Side-chain requirements for a minibinder against a β-ketoacyl-ACP synthase III domain

The target is a bacterial protein containing the C-terminal domain of β-ketoacyl-[acyl-carrier-protein] synthase III. Its site comprises largely hydrophobic β-strands, their adjoining loops and neighbouring helices. All structures and outcomes here are computed, so statements about binding describe the predicted quality of an interface and rest on no experiment.

Target sequence: MPFVRTMGDASLRVLEKAGLTKGDVDYLIPHQANIRIIDSARKRLGLPKDKVIVNLDKYGNTSSASVGIALDEAVKSGKIKKGNNIVLVAFGAGLTWAAMVLKWIKG

Starting minibinder, 78 residues: EKKKIEIYVLAVSEDEDDDETKENAIKLLKMLMDIARRLAGLNFEFEFEDKDDDDDNFIYKAKADDGSVAYIHVEIER

The two are predicted to dock like this:
Amino acid sequence: MPFVRTMGDASLRVLEKAGLTKGDVDYLIPHQANIRIIDSARKRLGLPKDKVIVNLDKYGNTSSASVGIALDEAVKSGKIKKGNNIVLVAFGAGLTWAAMVLKWIKG
Amino acid sequence: EKKKIEIYVLAVSEDEDDDETKENAIKLLKMLMDIARRLAGLNFEFEFEDKDDDDDNFIYKAKADDGSVAYIHVEIER
């Protein structure tokens, strides 16, 4: 599946640009992706399922709201901590997708 | 205490229209930046500096109200 593989490849490429490897990834946060794409990206990064922050089924169709809710819960529970390396993956209009890594650098 | 955050974004589109591809990548960037702001506990105020005019690579700098800085590297690939 080209699109599923491409999302995983994008995640690895953005990690490389940040000077990180998949072993450095603490959490994966998917946005506007179906479970098949999410699972493929997770496996490509070598992550167990509990390191994927997702809330796909709880409130229906508002993808942005579901990500925000899942994120708030993970932060409040202490799951996500300052200093964690977080990979985000998203689909957009026009067959566009993006991968992002947030990397903490002590100033 | 000031913090430095690096954010790398790779946006990929199969559409050959540069303006539409760039617009879609910017929409994704804005959504991802809101998530990053919440994760970092920072209130970002964006200052855009050093933009490469002739290719699909952009560097943005965002300053938080507490003086923390995020460097944002964006690549658009077609």

Initially, the binder's first strand lies along target residues Trp97 to Leu102, while its first helix presents Leu28, Leu32, Ile35 and Leu39 to the target's sheet. Each candidate derives from the best design so far, the incumbent, and its mutations are carried forward only if it improves on that design. Mutated residues always belong to the binder, and the partners they touch to the target.

The first candidate is Asp15→Pro + Leu28→Gln + Ala36→Val. Loop residue Asp15 has no stable partner, whereas in the helix Leu28 covers Ala90 to Gly92 and Thr96 to Ala98, and Ala36 meets Met100. The combination is predicted to be deleterious. Pro15 stays free and Val36 keeps Met100, but Gln28 only grazes the leucine's patch. A polar amide probably suits this surface poorly, although its effect is not isolated.

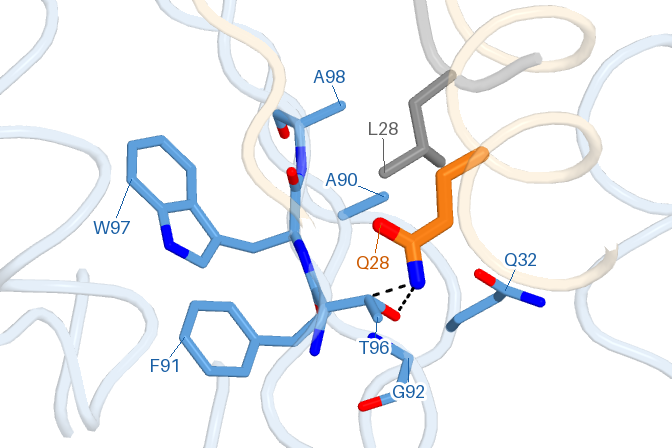
Leu28→Gln, with the old side chain gray, the new one orange, and target residues including Ala90, Phe91 and Ala98 blue. Here and below, any dashes link polar atoms that lie close in one sampled model; only those that persist from model to model count as bonds in the text.

In Ile5→Glu + Arg38→Asn + Ala40→Lys, the original strand residue Ile5 rests against Leu102, while helical Arg38 and Ala40 brush Gly68 and Trp104, respectively. This set is predicted to be deleterious. Glu5 meets Ile105, Asn38 has no partner, and Lys40 reaches Leu102 and hydrogen-bonds to the Lys103 backbone. Placing charges beside hydrophobic residues may cost more than these contacts return.

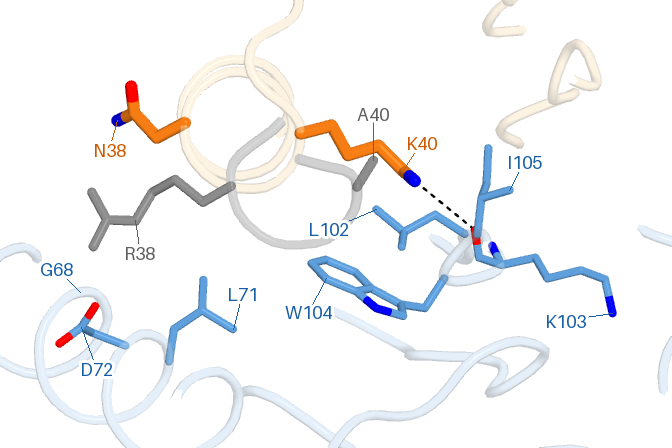
Ala40→Lys and Arg38→Asn with target Gly68, Leu102, Lys103 and Trp104.

Glu1→Lys + Glu14→Pro + Ala36→Met alters an unengaged terminus, a loop residue that skims Leu95, and the alanine against Met100. The predicted effect is deleterious. No reliable bound arrangement emerges, so contacts cannot identify the cause.

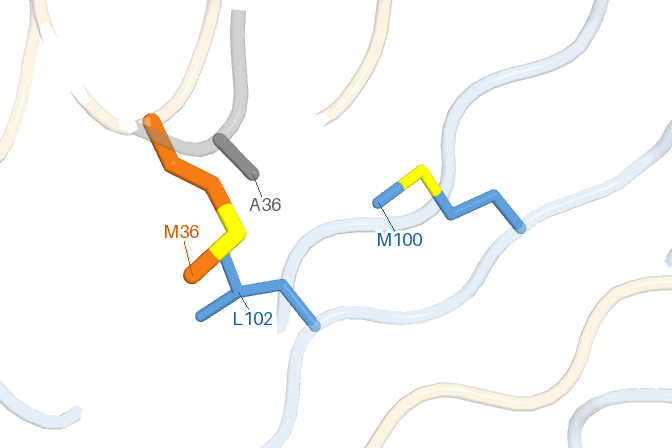
Ala36→Met, overlaid on the earlier pose, with target Met100 and Leu102.

Lys3→Tyr changes an N-terminal loop residue in marginal contact with Ile105. It is predicted to be strongly beneficial, and this candidate becomes the incumbent. Tyr3 lies across Leu102, Lys103, Trp104 and Ile105, and binder Val12 gains contact with Leu95. The broad aromatic ring probably anchors this end of the binder by covering surface that the flexible lysine leaves exposed.

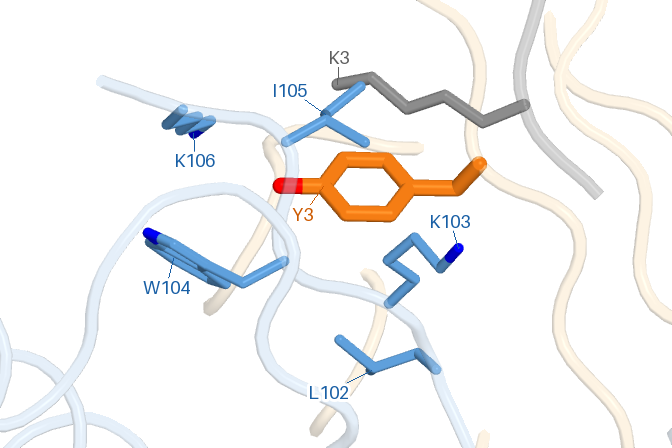
Lys3→Tyr, with the old binder overlaid on the new pose, beside target Leu102 to Lys106.

Next comes Glu6→Lys + Leu10→Arg + Ala25→Glu. In the strand, Glu6 contacts Lys17, Ala18 and Val101, and Leu10 contacts Arg5 and Trp97; their backbones pair with Val101 and Trp97, respectively. Helical Ala25 grazes Thr96. These mutations are predicted to be strongly deleterious, and the binder cannot be placed with confidence. Repulsion from target Lys17 and Arg5 is one plausible contributor.

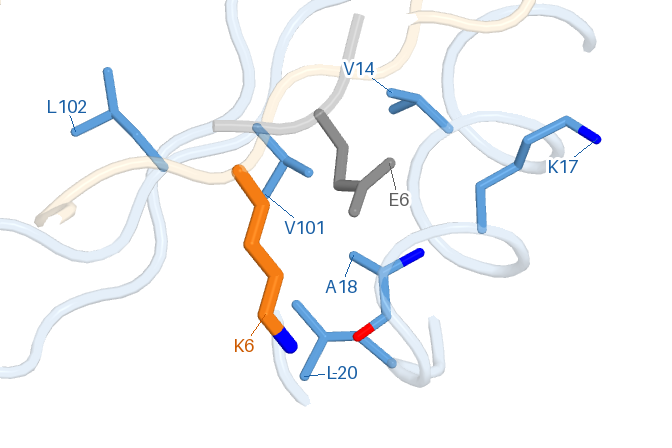
Glu6→Lys, overlaid on the earlier pose, with target Lys17, Ala18 and Val101.

Ile35→Phe enlarges a helical residue that only lightly meets Val67 and Leu88 in the incumbent. The mutation is predicted to be deleterious. Phe35 engages His31, Val67, Leu71 and Leu88, and binder Arg38 gains a salt bridge to Asp72, but binder Tyr3 loses Ile105 and binder Tyr8 loses Ala10 and Val14. The ring seems to fit locally at the expense of packing elsewhere.

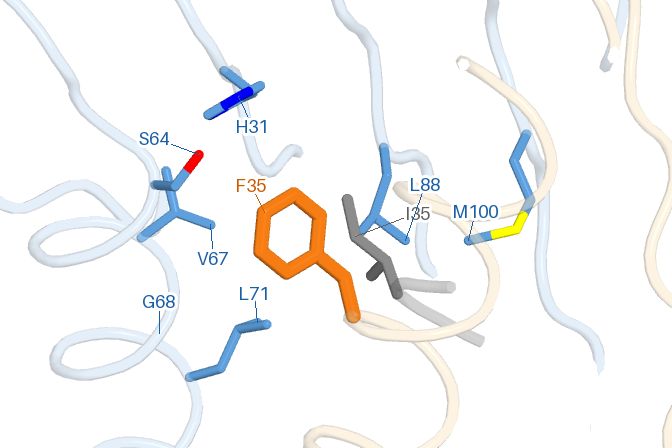
Ile35→Phe among target His31, Val67, Leu71 and Leu88.

Tyr3→Val + Ala11→Gln + Met31→Thr replaces the ring spanning Leu102 to Ile105, a strand alanine against Thr96, and a helical methionine against His31 and Gln32. The change is predicted to be strongly deleterious, leaving no dependable pose. Loss of the aromatic anchor is a likely factor, though the other mutations may contribute.

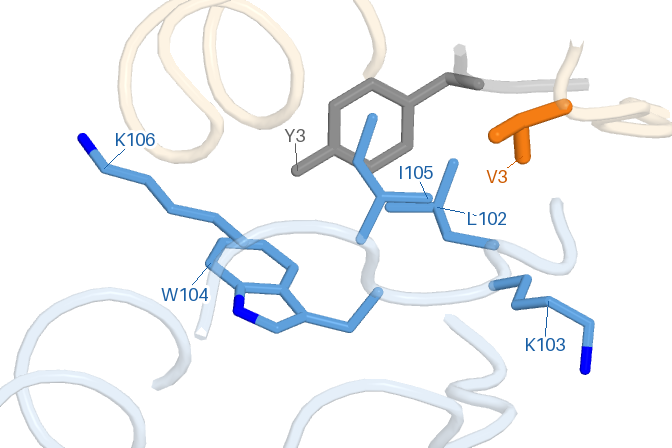
Tyr3→Val beside target Leu102 to Lys106.

Val9→Leu lengthens a strand residue resting on Ala98 and is predicted to be neutral, so the incumbent stands. Leu9 keeps that partner, while binder Ile35 gains Ser64 and binder Ala11 loses Thr96. The extra carbon apparently finds little more to bury.

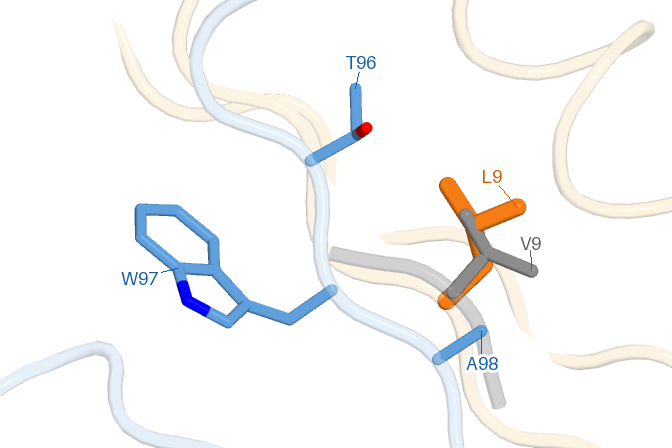
Val9→Leu with target Thr96, Trp97 and Ala98.

Tyr3→Ser + Glu14→Leu + Glu77→Asp involves the tyrosine on Leu102 to Ile105, a loop glutamate now against Leu95, and a third-strand glutamate paired with Arg5. Together they are predicted to be strongly deleterious. The binder shifts, with Ser3 scarcely reaching Ile105, Leu14 unengaged and Asp77 pairing with Arg13. Binder Lys4 gains backbone hydrogen bonds to Ile105 and Lys106, but these probably cannot replace the ring's packing.

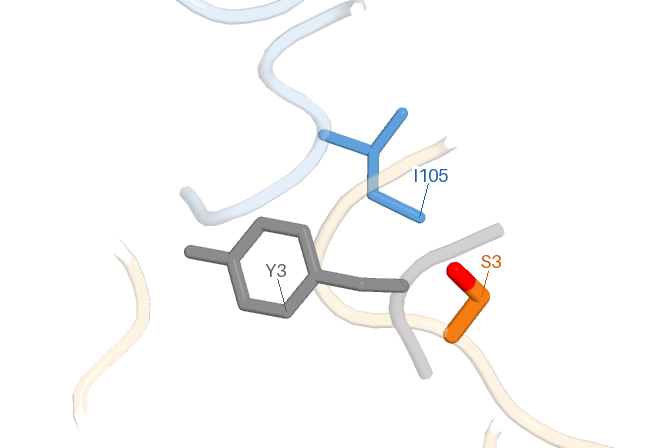
Tyr3→Ser, with the old binder overlaid on the new pose, near target Ile105.

The next candidate is Ile5→Val + Tyr8→Phe + His73→Asp. Ile5 touches Met100; Tyr8, on the same strand, lies against Ala10, Arg13, Val14 and Lys17 and hydrogen-bonds to Arg13; third-strand His73 hydrogen-bonds to Lys17. The predicted effect is strongly deleterious. Val5 keeps Met100 and Asp73 forms a salt bridge with Lys17, but Phe8 loses Ala10 and Arg13 while retaining its backbone bond to Ala99. The tyrosine hydroxyl may therefore matter, although its removal is not tested alone.

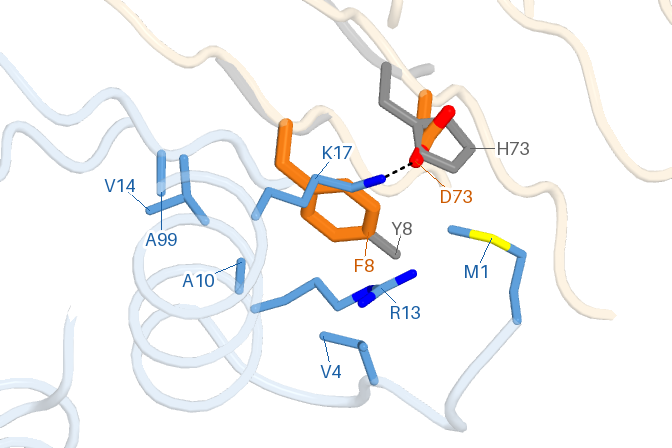
Tyr8→Phe and His73→Asp with target Ala10, Arg13, Val14 and Lys17.

In Lys4→Arg + Asn24→Gln + Ala36→Leu, the strand lysine skims Val101 and Leu102, while helical Asn24 and Ala36 contact Ala93 and Met100, respectively. The trio is predicted to be deleterious. The binder adopts a different pose, with Arg4 at Ile105, Gln24 loosely near Gln32, Ala90 and Gly92, and Leu36 on Leu102 and Trp104. Added bulk at position 36 may displace the helix.

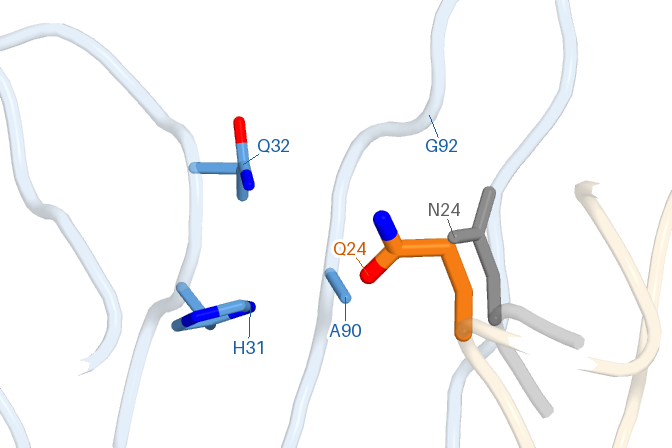
Asn24→Gln, with the old binder overlaid on the new pose, near target Gln32, Ala90 and Gly92.

Arg38→Met + Glu77→Asp + Arg78→Glu replaces two arginines without lasting partners and shortens the glutamate paired with Arg5. This is predicted to be strongly deleterious. Met38 meets Gly68, but neither Asp77 nor Glu78 engages the target. The lost salt bridge may be responsible, as may the considerable change in net charge.

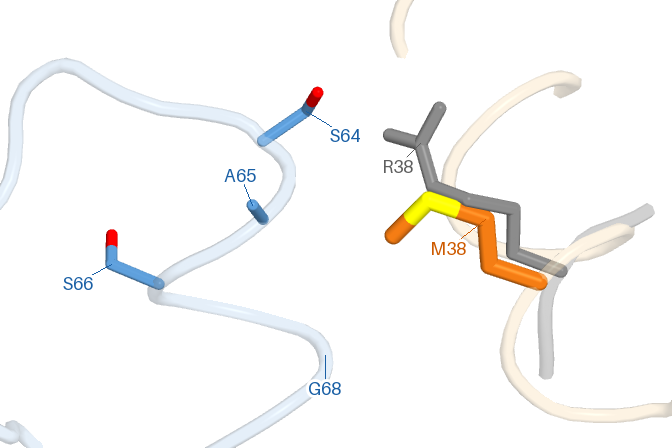
Arg38→Met near target Ser64, Ala65, Ser66 and Gly68.

Glu14→Lys reverses the charge of the loop residue against Leu95. The reversal is predicted to be neutral and is not retained. Lys14 makes no persistent contact, suggesting that this side chain contributes little.

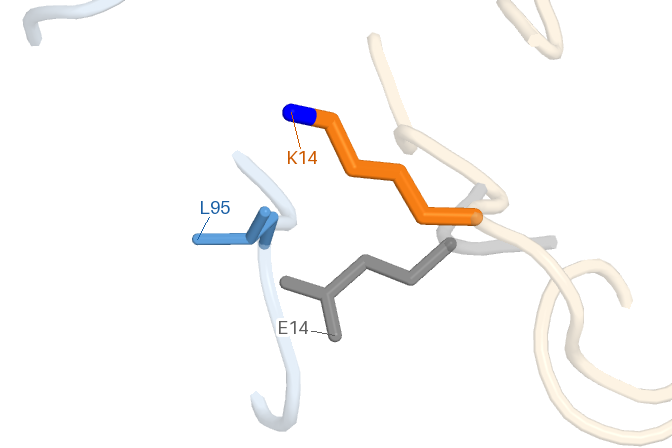
Glu14→Lys with target Leu95.

Ala40→Leu enlarges a helical residue that just reaches Lys106, and is predicted to be deleterious. Leu40 gains Trp104, but binder Tyr3, Glu6 and Tyr8 lose Leu102, Lys17 and Ala10, respectively. As with Phe35, bulk on the helix appears to disturb packing along the first strand.

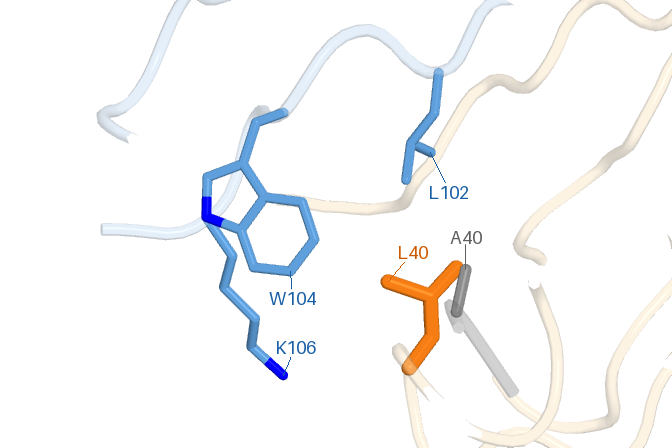
Ala40→Leu beside target Leu102, Trp104 and Lys106.

Ile5→Val + Asn24→Arg + Ile35→Leu changes the strand residue on Met100, the helical asparagine on Ala93, and the isoleucine loosely meeting Val67 and Leu88. The combination is predicted to be beneficial, and all three mutations join Tyr3 in the new incumbent. Val5 keeps Met100, Arg24 hydrogen-bonds to the backbone of Ala93 and Gly94, and Leu35 settles against His31, Val67 and Leu88. Binder Tyr8 and Leu10 also gain target Val4. Arginine plausibly satisfies exposed loop carbonyls while leucine fills space without phenylalanine's bulk, but their contributions cannot be separated.

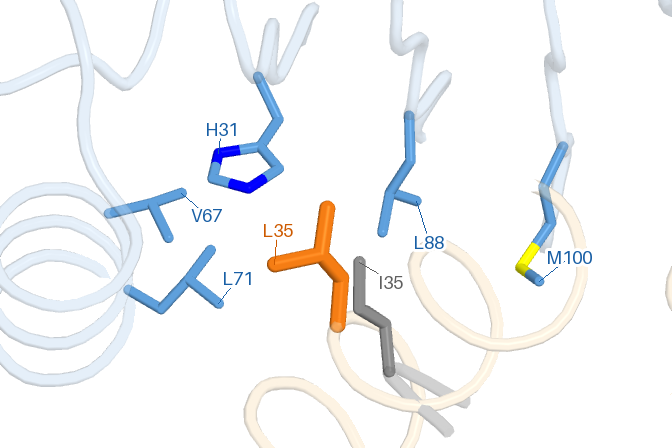
Ile35→Leu among target His31, Val67 and Leu88.

In Lys4→Arg + Lys27→Arg + His73→Glu, Lys4 initially grazes Val101, helical Lys27 has no partner, and His73 rests on Lys17. The set is predicted to be strongly deleterious. Arg4 pairs with the Lys103 backbone, Arg27 remains free, and Glu73 forms a salt bridge with Arg13. However, binder Glu1 loses its salt bridge to Lys82, and both it and binder Tyr3 lose Ile105, so rearrangement of the N-terminus may outweigh the gains.

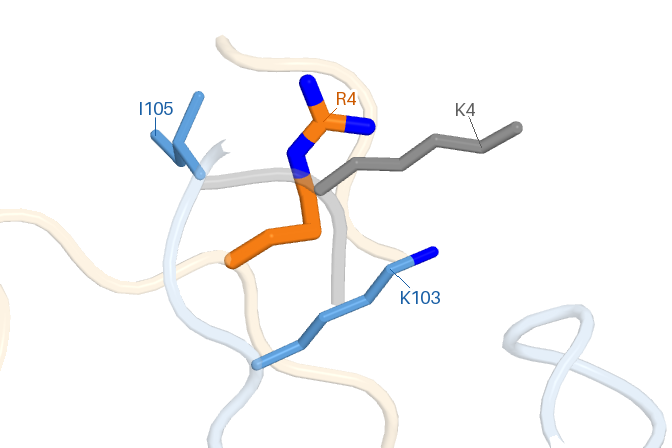
Lys4→Arg with target Lys103 and Ile105.

Leu28→Asn alters only the helical leucine covering Ala90 to Gly92 and Thr96 to Ala98. Its predicted effect is strongly deleterious. Asn28 hydrogen-bonds to Thr96 but retains packing only with Ala98. Together with the earlier glutamine, this suggests that the patch needs hydrophobic coverage, for which a hydrogen bond is a poor substitute.

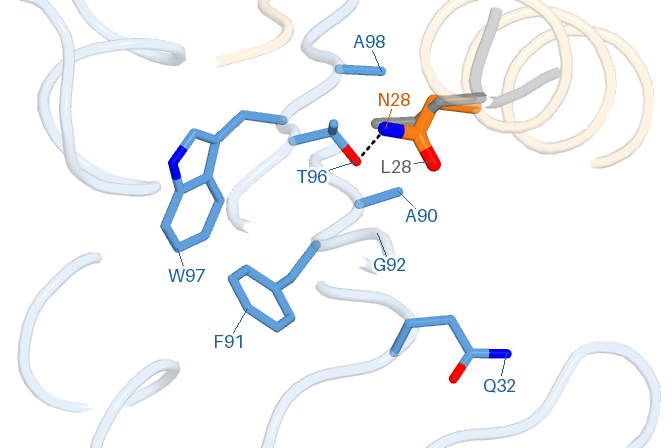
Leu28→Asn with target Ala90 to Gly92 and Thr96 to Ala98.

Ala25→Phe places a ring where the helix lightly meets Thr96. It is predicted to be strongly deleterious. The pose moves, Phe25 occupies the patch that binder Leu28 covers in the incumbent, and binder Glu1 and Tyr3 lose Lys82 and Leu102, respectively. The ring probably competes for a surface that is already well filled.

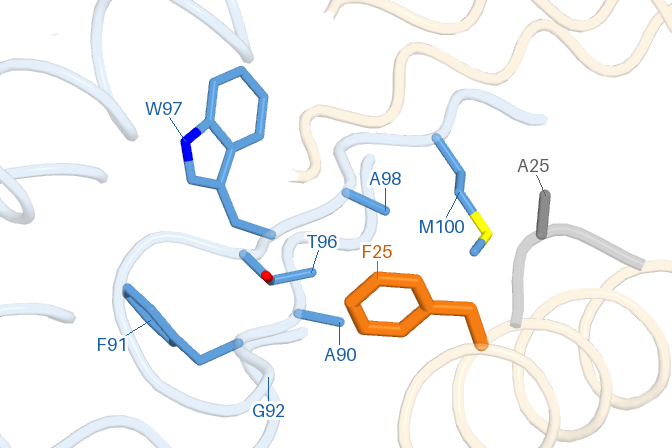
Ala25→Phe, with the old binder overlaid on the new pose, near target Phe91, Thr96 and Trp97.

Val5→Leu extends the strand residue on Met100, a change predicted to be strongly deleterious. Leu5 instead contacts Leu102 and Trp104 in a shifted pose, while binder Tyr3 loses Leu102 and binder Glu1 loses Lys82 and Ile105. Since both isoleucine and valine are accommodated here, β-branching, which favours strands, may help hold this segment in place.

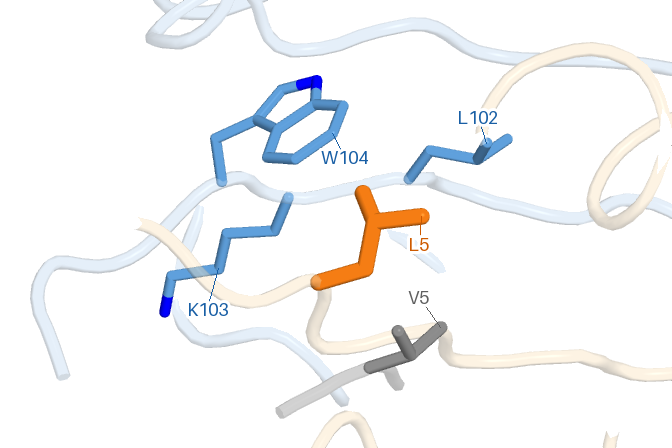
Val5→Leu, with the old binder overlaid on the new pose, beside target Leu102, Lys103 and Trp104.

The best design overall thus carries Lys3→Tyr + Ile5→Val + Asn24→Arg + Ile35→Leu. Its interface is modelled with confidence and is predicted to be far better than the starting one.

Final sequence: EKYKVEIYVLAVSEDEDDDETKERAIKLLKMLMDLARRLAGLNFEFEFEDKDDDDDNFIYKAKADDGSVAYIHVEIER

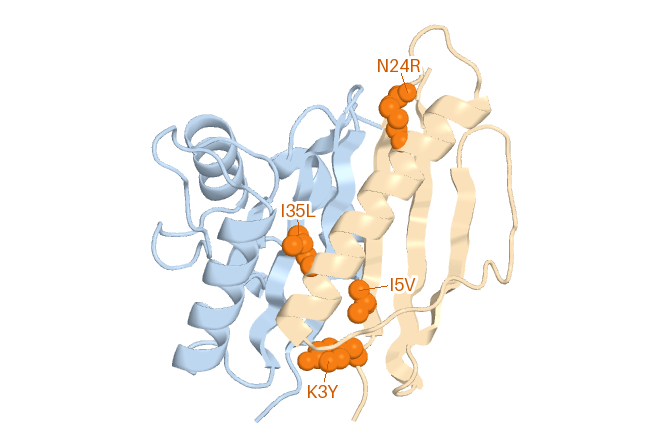
The final complex, with the target pale blue, the binder pale orange, and side chains that differ from the start as orange spheres.

Against this target, the predictions favour a binder that extends the sheet, pairing the backbones of its Glu6, Tyr8, Leu10 and Val12 with target Val101, Ala99, Trp97 and Leu95. The best-supported side-chain preferences are an aromatic residue at binder position 3 over target Leu102 to Ile105, a β-branched hydrophobic residue at 5, and leucine at 28. Binder Leu32, Leu35 and Leu39 continue the aliphatic face of the helix. With less direct support, the predictions favour arginine at 24 for the target's loop backbone, tyrosine at 8 for target Arg13, and glutamate at 77 for target Arg5.

Binder positions 9 and 14 tolerate leucine and lysine, respectively. The predictions disfavour polar residues at 28, small residues at 3, leucine at 5, an aromatic ring at 35, and enlargement of the alanines at 25, 40 and possibly 36. New local contacts appear worthwhile only when the binder's strand and N-terminal anchor stay seated.